# An antibody Fv against a DUF4258 domain-containing protein

The starting design was an antibody Fv that sat across strands, loops and a helical edge of its target, a DUF4258 domain-containing protein. The structures and binding effects described here are model predictions, and experiments might show something different.

Target sequence: MSNYCFSLHALSMAQERDISHEWIRKTIENPDYTELREDGTMHYISAIPERKGKFLRVIINPSVQPQRIITVFFDRRVQK

Starting design: VH: QITLKESGPTLVKPTQTLTLTCTVSGFSLDYYEVHWIRQPPGKALEWLGVIFILGKTKYNAAFMSRLTITKDNSKNQVVLTMNNMDPVDTATYYCARFVDYDDDSSYWGQGTLVTVSS VL: DIQMTQSPSSLSASVGDRVTITCKASQDIRFYLAWYQQKPGKAPKLLIYDGTNRATGVPDRFSGSGYGTDFTFTISSLQPEDIATYFCQQDYSYPYTFGQGTKLEIK

Backbone model:
């Protein structure tokens, strides 16, 4: 996580959604899936065993230094 | 409560530039993209383009040469500019937030009819 | 661009009838298909997203099915308030594209 920082929104969403910073770190460092989106955002996606295998999506702005974590949430669409 | 509302002129002459403003409430443009769509009277909806959270845009190729979408996140505004209007551009114009990863609803403005005539 | 072909273009049914509308995509869009209801002078209202999921607050009588290119929208028991135009939309790739609509009338 040395090259990443949280936006205020991402901190608020992690707290509101009861998302551990450890889950965010592991999702960025060892994702199940990654996507570089057309909008320029990088997405890291992993199943979280502690949340019954729900998929955590971490959205990052990779174009600033340090890279900024924009938001985090459990993505119900990944399982389709 | 999430809302979007289109505002701007309802009558435009051929060749003039249309400017429409979408004002959003209940969500931040820092975290959600906004699309523009139009509907000619009695016809199918046409997607015009999107402005993404980081400010990049994507346009329908059919309109790309004369279409610009910008935003001001601090004012909660997304602006559509379309140059060289023609009577065939007469339509109801909508801004919308489509369903995406973290929700199960879409949100549309009420729409504004823009008539292009001399 | 992905063309969305919808049928029928119009349809008349009685209250309580089962209504079925189809939508065909010109190429594989997986599950990226939405169904909308639009009443005269109103913005579209999302009913179904991702082919099969009901949007928030949408009654159980509305359903969607399909995957790939062929999609079906069903109203299990038509109600008087269901008079509207219904259309599909793909959100698989840009530009997003819409079916031309099915005008539903109650006889």
């Amino acid at each position: 996580m040395s090259n990443y920082c949280f936006s205020l929104h991402a901190l608020s969403m992690a707290q509101e959604r009861d998302i551990s910073h450890e889950w965010i770190r592991k999702t960025i460092e060892n994702p199940d899936y990654t996507e570089l989106r057309e909008d320029g955002t990088m997405h890291y996606i992993s199943a979280i065993p502690e949340r019954k295998g729900k998929f955590l999506r971490v959205i990052i702005n990779p174009s600033v230094q340090p890279q900024r974590i924009i938001t985090v949430f459990f993505d119900r669409r990944v399982q389709k | 409560q999430i809302t979007l509302k289109e505002s701007g002129p309802t009558l435009v002459k051929p060749t003039q530039t249309l400017t429409l403003t979408c004002t959003v409430s209940g969500f931040s443009l820092d975290y959600y993209e906004v699309h523009w769509i139009r509907q000619p009277p009695g016809k199918a909806l046409e997607w015009l383009g999107v402005i993404f959270i980081l400010g990049k845009t994507k346009y329908n190729a059919a309109f790309m040469s004369r279409l610009t979408i910008t935003k001001d996140n601090s004012k909660n505004q997304v602006v559509l500019t379309m140059n060289n209007m023609d009577p065939v551009d007469t339509a109801t114009y909508y801004c919308a937030r489509f369903v995406d990863y973290d929700d199960d609803s879409s949100y549309w403005g009420q729409g504004t009819l823009v008539t292009v005539s001399s | 661009d992905i063309q969305m072909t919808q049928s029928p273009s119009s349809l008349s049914a009685s209250v309580g009838d089962r209504v079925t509308i189809t939508c065909k995509a010109s190429q594989d869009i997986r599950f990226y298909l939405a169904w909308y209801q639009q009443k005269p002078g109103k913005a579209p209202k999302l009913l179904i997203y991702d082919g099969t999921n009901r949007a928030t607050g949408v009654p159980d009588r509305f359903s969607g099915s399909g995957y790939g290119t062929d999609f079906t929208f069903t109203i299990s028991s038509l109600q008087p308030e269901d008079i509207a135009t219904y259309f599909c939309q793909q959100d698989y790739s840009y530009p997003y594209t819409f079916g031309q609509g099915t005008k539903l009338e109650i006889k």

Numbering runs sequentially along each chain. In CDR-H1, heavy-chain Tyr31 rested on target His9 and Ile70, while CDR-H2 covered target Glu38, Asp39, Thr41 and Asn61. CDR-H3 reached target Phe73 and Arg76, and the light chain met the target's basic tail at Arg77 and Lys80. This design served as the reference until a variant outranked it.

## CDR-H2, CDR-H3 and the light-chain edge

Mutating heavy-chain phenylalanine 52 to asparagine lowered predicted affinity. The CDR-H2 ring had lain against target Asp39, and the variant could not be placed with confidence. A small amide probably cannot replace that broad packing surface.

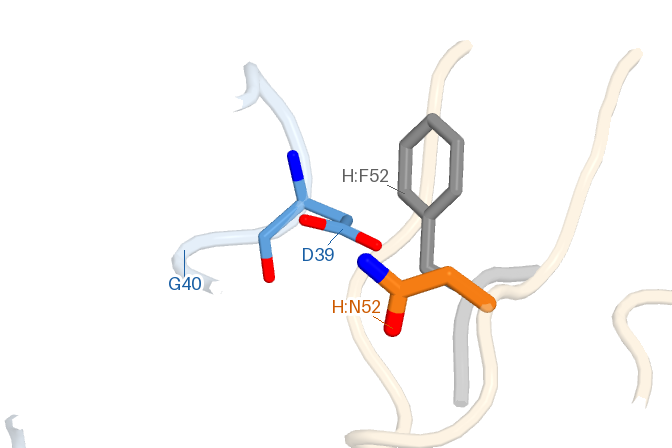
Heavy-chain phenylalanine 52 (gray) to asparagine (orange), overlaid on the reference pose, with target Asp39 and Gly40 in blue. Each close-up shows one of several predicted models, with close polar atoms joined by dashes; the text counts only contacts that most of the models share.

With heavy-chain tyrosine 101 changed to phenylalanine, the design ranked about the same. This CDR-H3 ring stayed on target Phe73 and added target Arg57 and Asp75, while heavy-chain Lys58 lost its packing against target Glu38. The hydroxyl seemed to matter little, and tyrosine was retained.

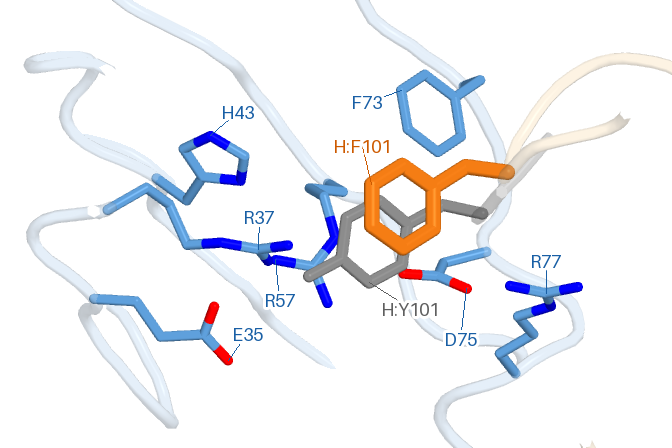
Heavy-chain tyrosine 101 to phenylalanine, near target Arg57, Phe73 and Asp75.

The predicted effect of light-chain aspartate 50 to glycine was negative. From CDR-L2, the aspartate had formed salt bridges with target Arg77 and Lys80. The glycine variant's pose was uncertain, but losing a carboxylate beside this basic tail was the likely cost.

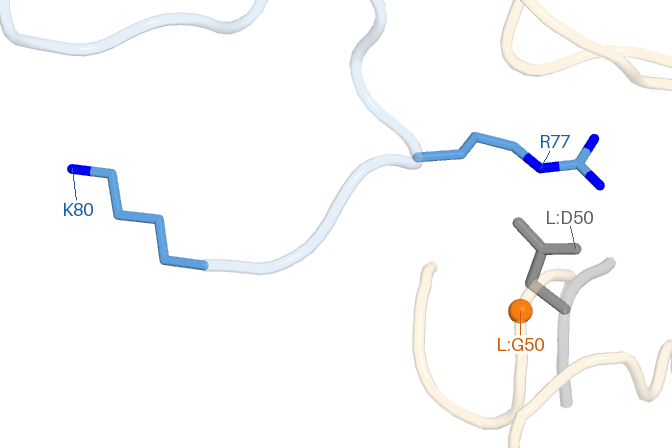
Light-chain aspartate 50 to glycine, with target Arg77 and Lys80.

Changing light-chain phenylalanine 31 to tryptophan left predicted affinity essentially level. The larger CDR-L1 ring leaned on target Arg77 and Gln79 instead of Lys80, apparently an even trade, so the reference stood.

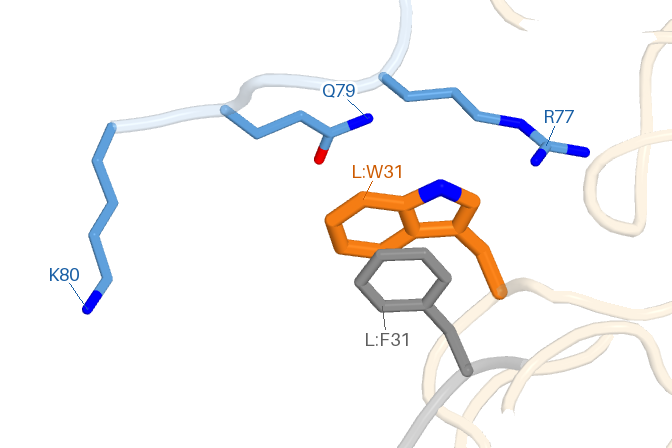
Light-chain phenylalanine 31 to tryptophan, beside target Arg77, Gln79 and Lys80.

The design carrying heavy-chain leucine 54 to aspartate ranked lower. Leucine had nestled against target Thr41 and Asn61, and no reliable pose emerged for its replacement. Aspartate presumably gave up that nonpolar fit while bringing negative charge near target Asp39.

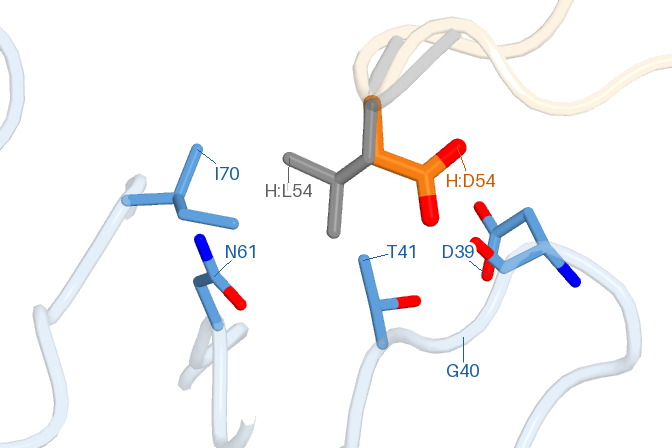
Heavy-chain leucine 54 to aspartate, overlaid on the reference pose, with target Asp39, Thr41 and Asn61.

When heavy-chain aspartate 100 was mutated to threonine, predicted affinity rose sharply, and this design became the reference. Aspartate had only grazed target Arg77 and threonine only grazed target Arg76, so direct contacts did not explain the gain. Removing a charge from the acidic CDR-H3 may have favored a better loop shape.

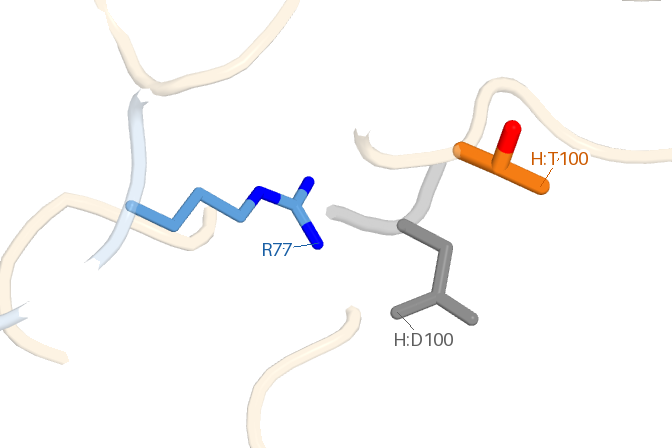
Heavy-chain aspartate 100 to threonine, with target Arg77.

On that background, light-chain arginine 30 to tyrosine had a negative predicted effect. The CDR-L1 arginine had brushed target Arg77, whereas tyrosine found no lasting partner. So small a change in contact left the cause unclear.

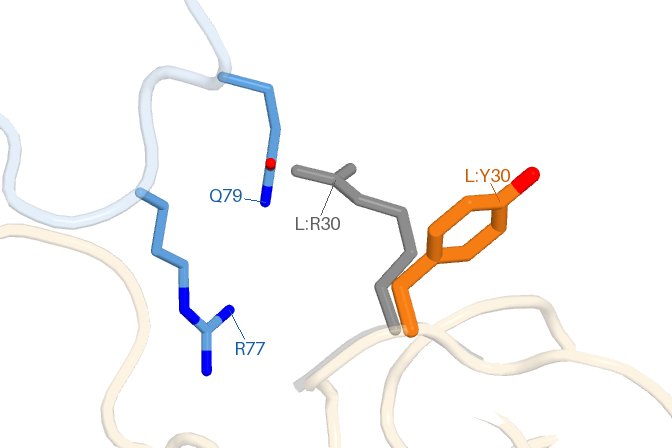
Light-chain arginine 30 to tyrosine, near target Arg77 and Gln79.

Heavy-chain phenylalanine 52 to asparagine, now combined with heavy-chain Thr100, ranked far lower. Again the ring that covered target Asp39 was gone and the pose was uncertain. The CDR-H3 change evidently had not made this packing dispensable.

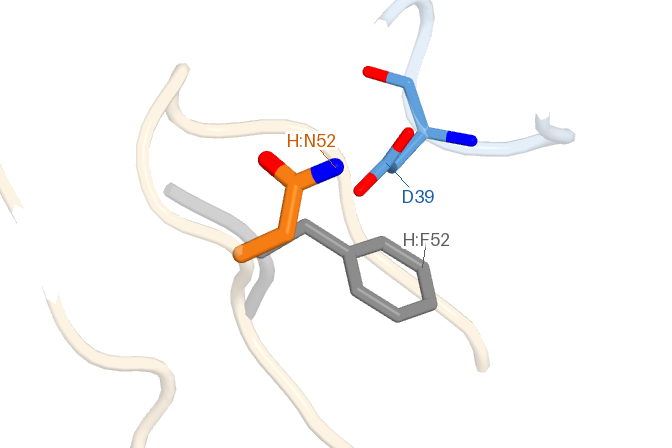
Heavy-chain phenylalanine 52 to asparagine, overlaid on the reference pose beside target Asp39.

Mutating heavy-chain leucine 54 to phenylalanine made predicted affinity fall steeply. The ring kept leucine's contacts with target Gly40, Thr41 and Asn61 and also reached Ile70. However, heavy-chain Lys56 traded packing against target Asp39 for a hydrogen bond to the backbone of target Glu38, and heavy-chain Glu33 came close to the like-charged Asp39. The extra bulk may have shifted the interface unfavorably.

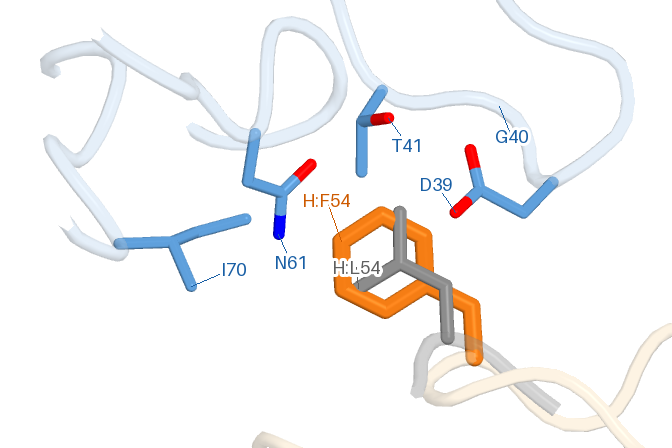
Heavy-chain leucine 54 to phenylalanine, among target Asp39, Gly40, Thr41, Asn61 and Ile70.

## Around target Phe73 and Arg77

Heavy-chain tyrosine 101 to glutamate had a strongly positive predicted effect and joined Thr100 in the reference. Glutamate preserved the tyrosine's packing against target Phe73, Asp75 and Arg77 and added a salt bridge to target Arg37, although a backbone hydrogen bond to target Arg76 dropped out. Heavy-chain Asp104 also settled against that Arg76. Charge pairing seemed more valuable here than an aromatic ring.

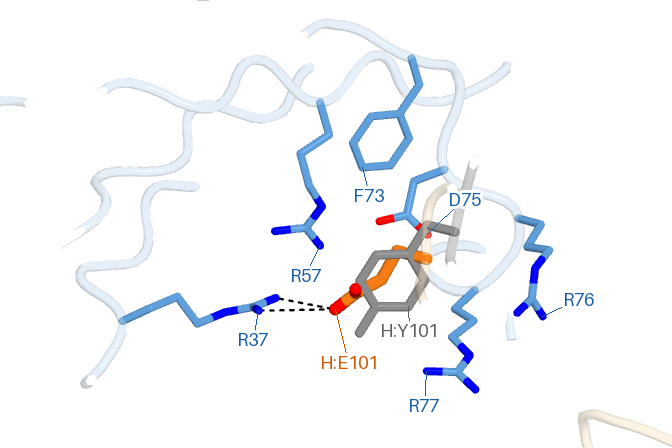
Heavy-chain tyrosine 101 to glutamate, with target Arg37, Phe73, Asp75 and Arg77.

Taking heavy-chain glutamate 101 to histidine gave a lower-ranking design. Histidine covered the same surface, hydrogen-bonded to target Asp75 and restored the backbone bond to target Arg76. Those gains apparently could not offset losing the bridge to target Arg37 and the packing of heavy-chain Asp104.

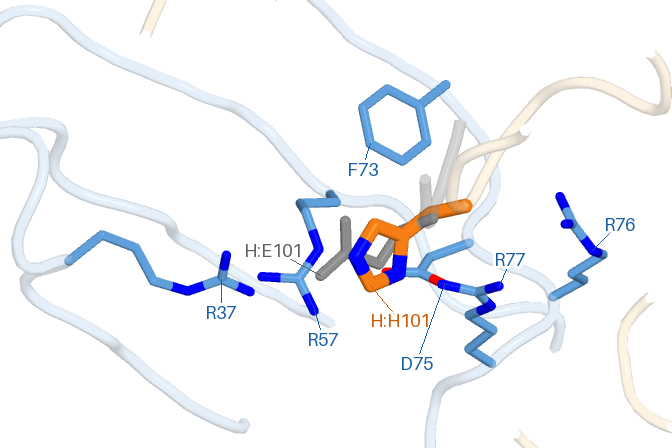
Heavy-chain glutamate 101 to histidine, with target Arg37, Phe73, Asp75 and Arg76.

With light-chain aspartate 91 mutated to glutamine, predicted affinity fell. A salt bridge from CDR-L3 to target Arg77 dwindled to a glancing contact, suggesting that a neutral amide was a poor substitute for the charge.

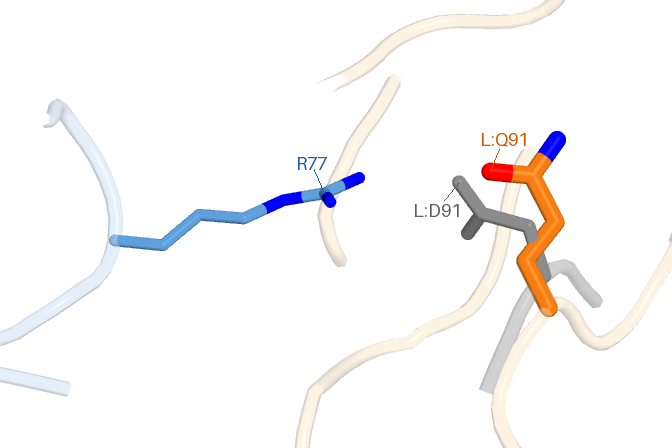
Light-chain aspartate 91 to glutamine, beside target Arg77.

Light-chain tyrosine 32 to phenylalanine ranked lower. Either CDR-L1 ring lay against target Arg77, but heavy-chain Asp104 lost its packing against target Arg76 while heavy-chain Glu101 gained a backbone hydrogen bond to it. The hydroxyl may have helped position CDR-H3 indirectly.

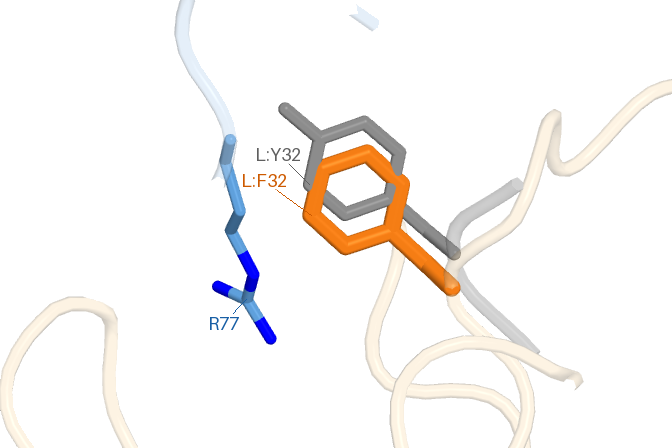
Light-chain tyrosine 32 to phenylalanine, beside target Arg77.

For light-chain arginine 30 to tryptophan, the predicted effect was strongly negative. In this reference, arginine donated a hydrogen bond to the backbone of target Lys80. Tryptophan, like tyrosine earlier, made no persistent contact, so a long, flexible donor probably suited this edge better than a ring.

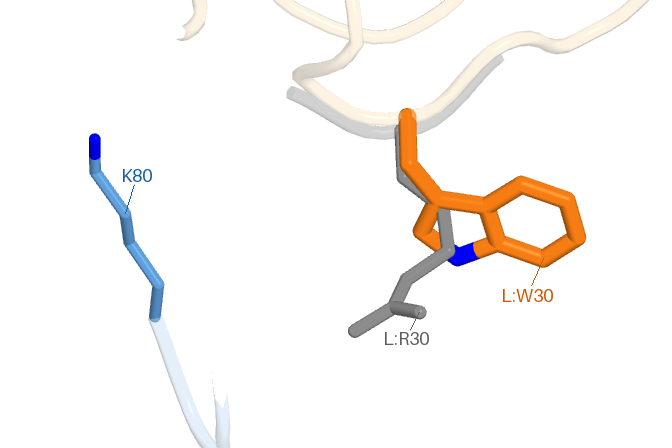
Light-chain arginine 30 to tryptophan, with target Lys80.

## Along CDR-H3 and beside CDR-L2

Lengthening heavy-chain aspartate 102 to glutamate raised predicted affinity, and the mutation was carried forward. Both residues touched target Phe73 and formed a salt bridge with the target's helical Arg17, but glutamate also packed against that arginine. Its extra methylene probably allowed a closer fit.

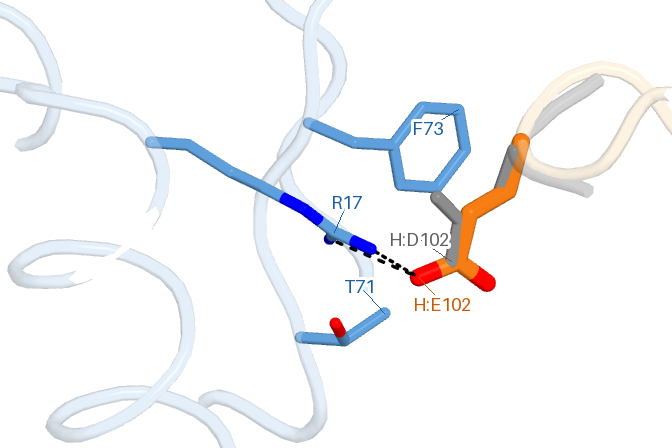
Heavy-chain aspartate 102 to glutamate, with target Arg17, Thr71 and Phe73.

The design with heavy-chain aspartate 103 changed to glycine ranked far lower. Aspartate had only skimmed target Arg76, and glycine held no stable contact. Heavy-chain Val99 engaged target Arg76 and heavy-chain Lys56 bonded to the backbone of target Glu38, but packing was lost from heavy-chain Phe52 and Lys58 to that Glu38, and from heavy-chain Ile53 to target Thr41. A more flexible CDR-H3 may have altered how the whole Fv sat.

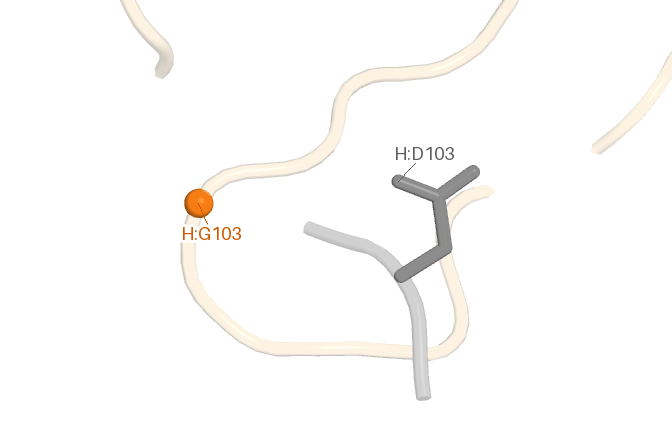
Heavy-chain aspartate 103 to glycine, with the reference overlaid on the new pose and no target residue near enough to draw.

Light-chain asparagine 53 to serine had a roughly neutral predicted effect and was not kept. Both small polar residues scarcely reached target Lys80, consistent with a peripheral CDR-L2 position.

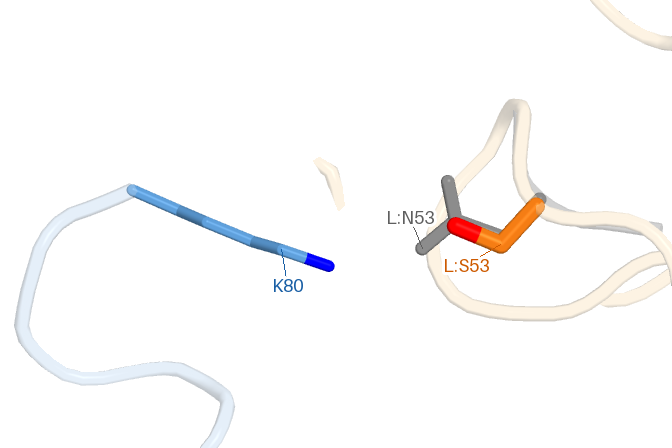
Light-chain asparagine 53 to serine, near target Lys80.

On mutating heavy-chain threonine 100 to alanine, predicted affinity fell sharply. A backbone hydrogen bond to target Arg76 gave way to packing against target Arg77. Heavy-chain Glu101 switched its salt bridge from target Arg37 to Arg17 and left target Asp75, while heavy-chain Phe52 lost target Glu38. New contacts from heavy-chain Glu102 and light-chain Tyr32 did not compensate. Since alanine is also uncharged, threonine's advantage probably involved its branched, hydroxyl-bearing side chain organizing the loop.

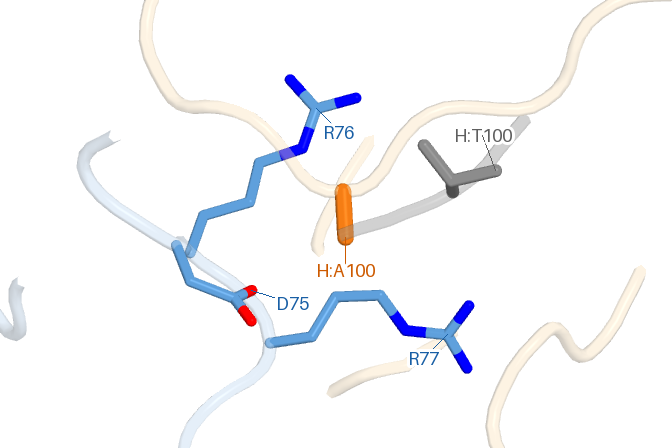
Heavy-chain threonine 100 to alanine, with target Asp75, Arg76 and Arg77.

## The interface as a whole

The best design ranked far higher than the start and carried three heavy-chain mutations: aspartate 100 to threonine, tyrosine 101 to glutamate and aspartate 102 to glutamate. Its interface was predicted with confidence.

Final design: VH: QITLKESGPTLVKPTQTLTLTCTVSGFSLDYYEVHWIRQPPGKALEWLGVIFILGKTKYNAAFMSRLTITKDNSKNQVVLTMNNMDPVDTATYYCARFVTEEDDSSYWGQGTLVTVSS VL: DIQMTQSPSSLSASVGDRVTITCKASQDIRFYLAWYQQKPGKAPKLLIYDGTNRATGVPDRFSGSGYGTDFTFTISSLQPEDIATYFCQQDYSYPYTFGQGTKLEIK

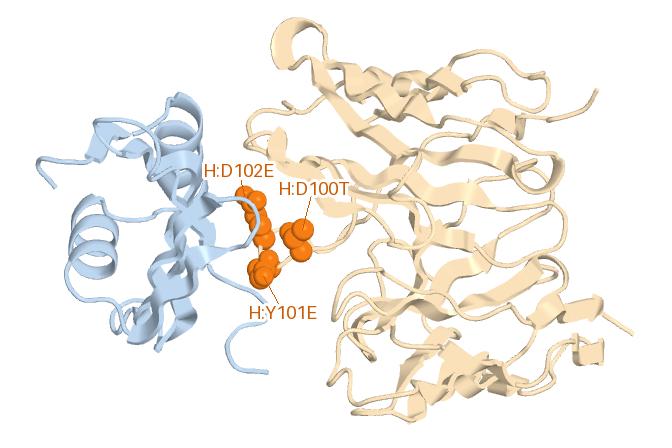
The final complex, with the target pale blue, the binder pale orange and side chains that differ from the start as orange spheres.

The predictions favored well-placed acids facing the target's basic residues: heavy-chain Glu101 at target Arg37, heavy-chain Glu102 at target Arg17, light-chain Asp50 among target Arg76, Arg77 and Lys80, and light-chain Asp91 at target Arg77. Heavy-chain position 100, however, did best with threonine. Around target Asp39 and Thr41, they favored nonpolar packing, with an aromatic ring at heavy-chain 52 and leucine rather than an acid or a larger ring at heavy-chain 54.

Light-chain positions 31 and 53 tolerated conservative mutations. The predictions argued against neutralizing the salt-bridging acids, putting glycine at heavy-chain 103, replacing light-chain Arg30 with an aromatic residue, or removing the hydroxyl of light-chain Tyr32.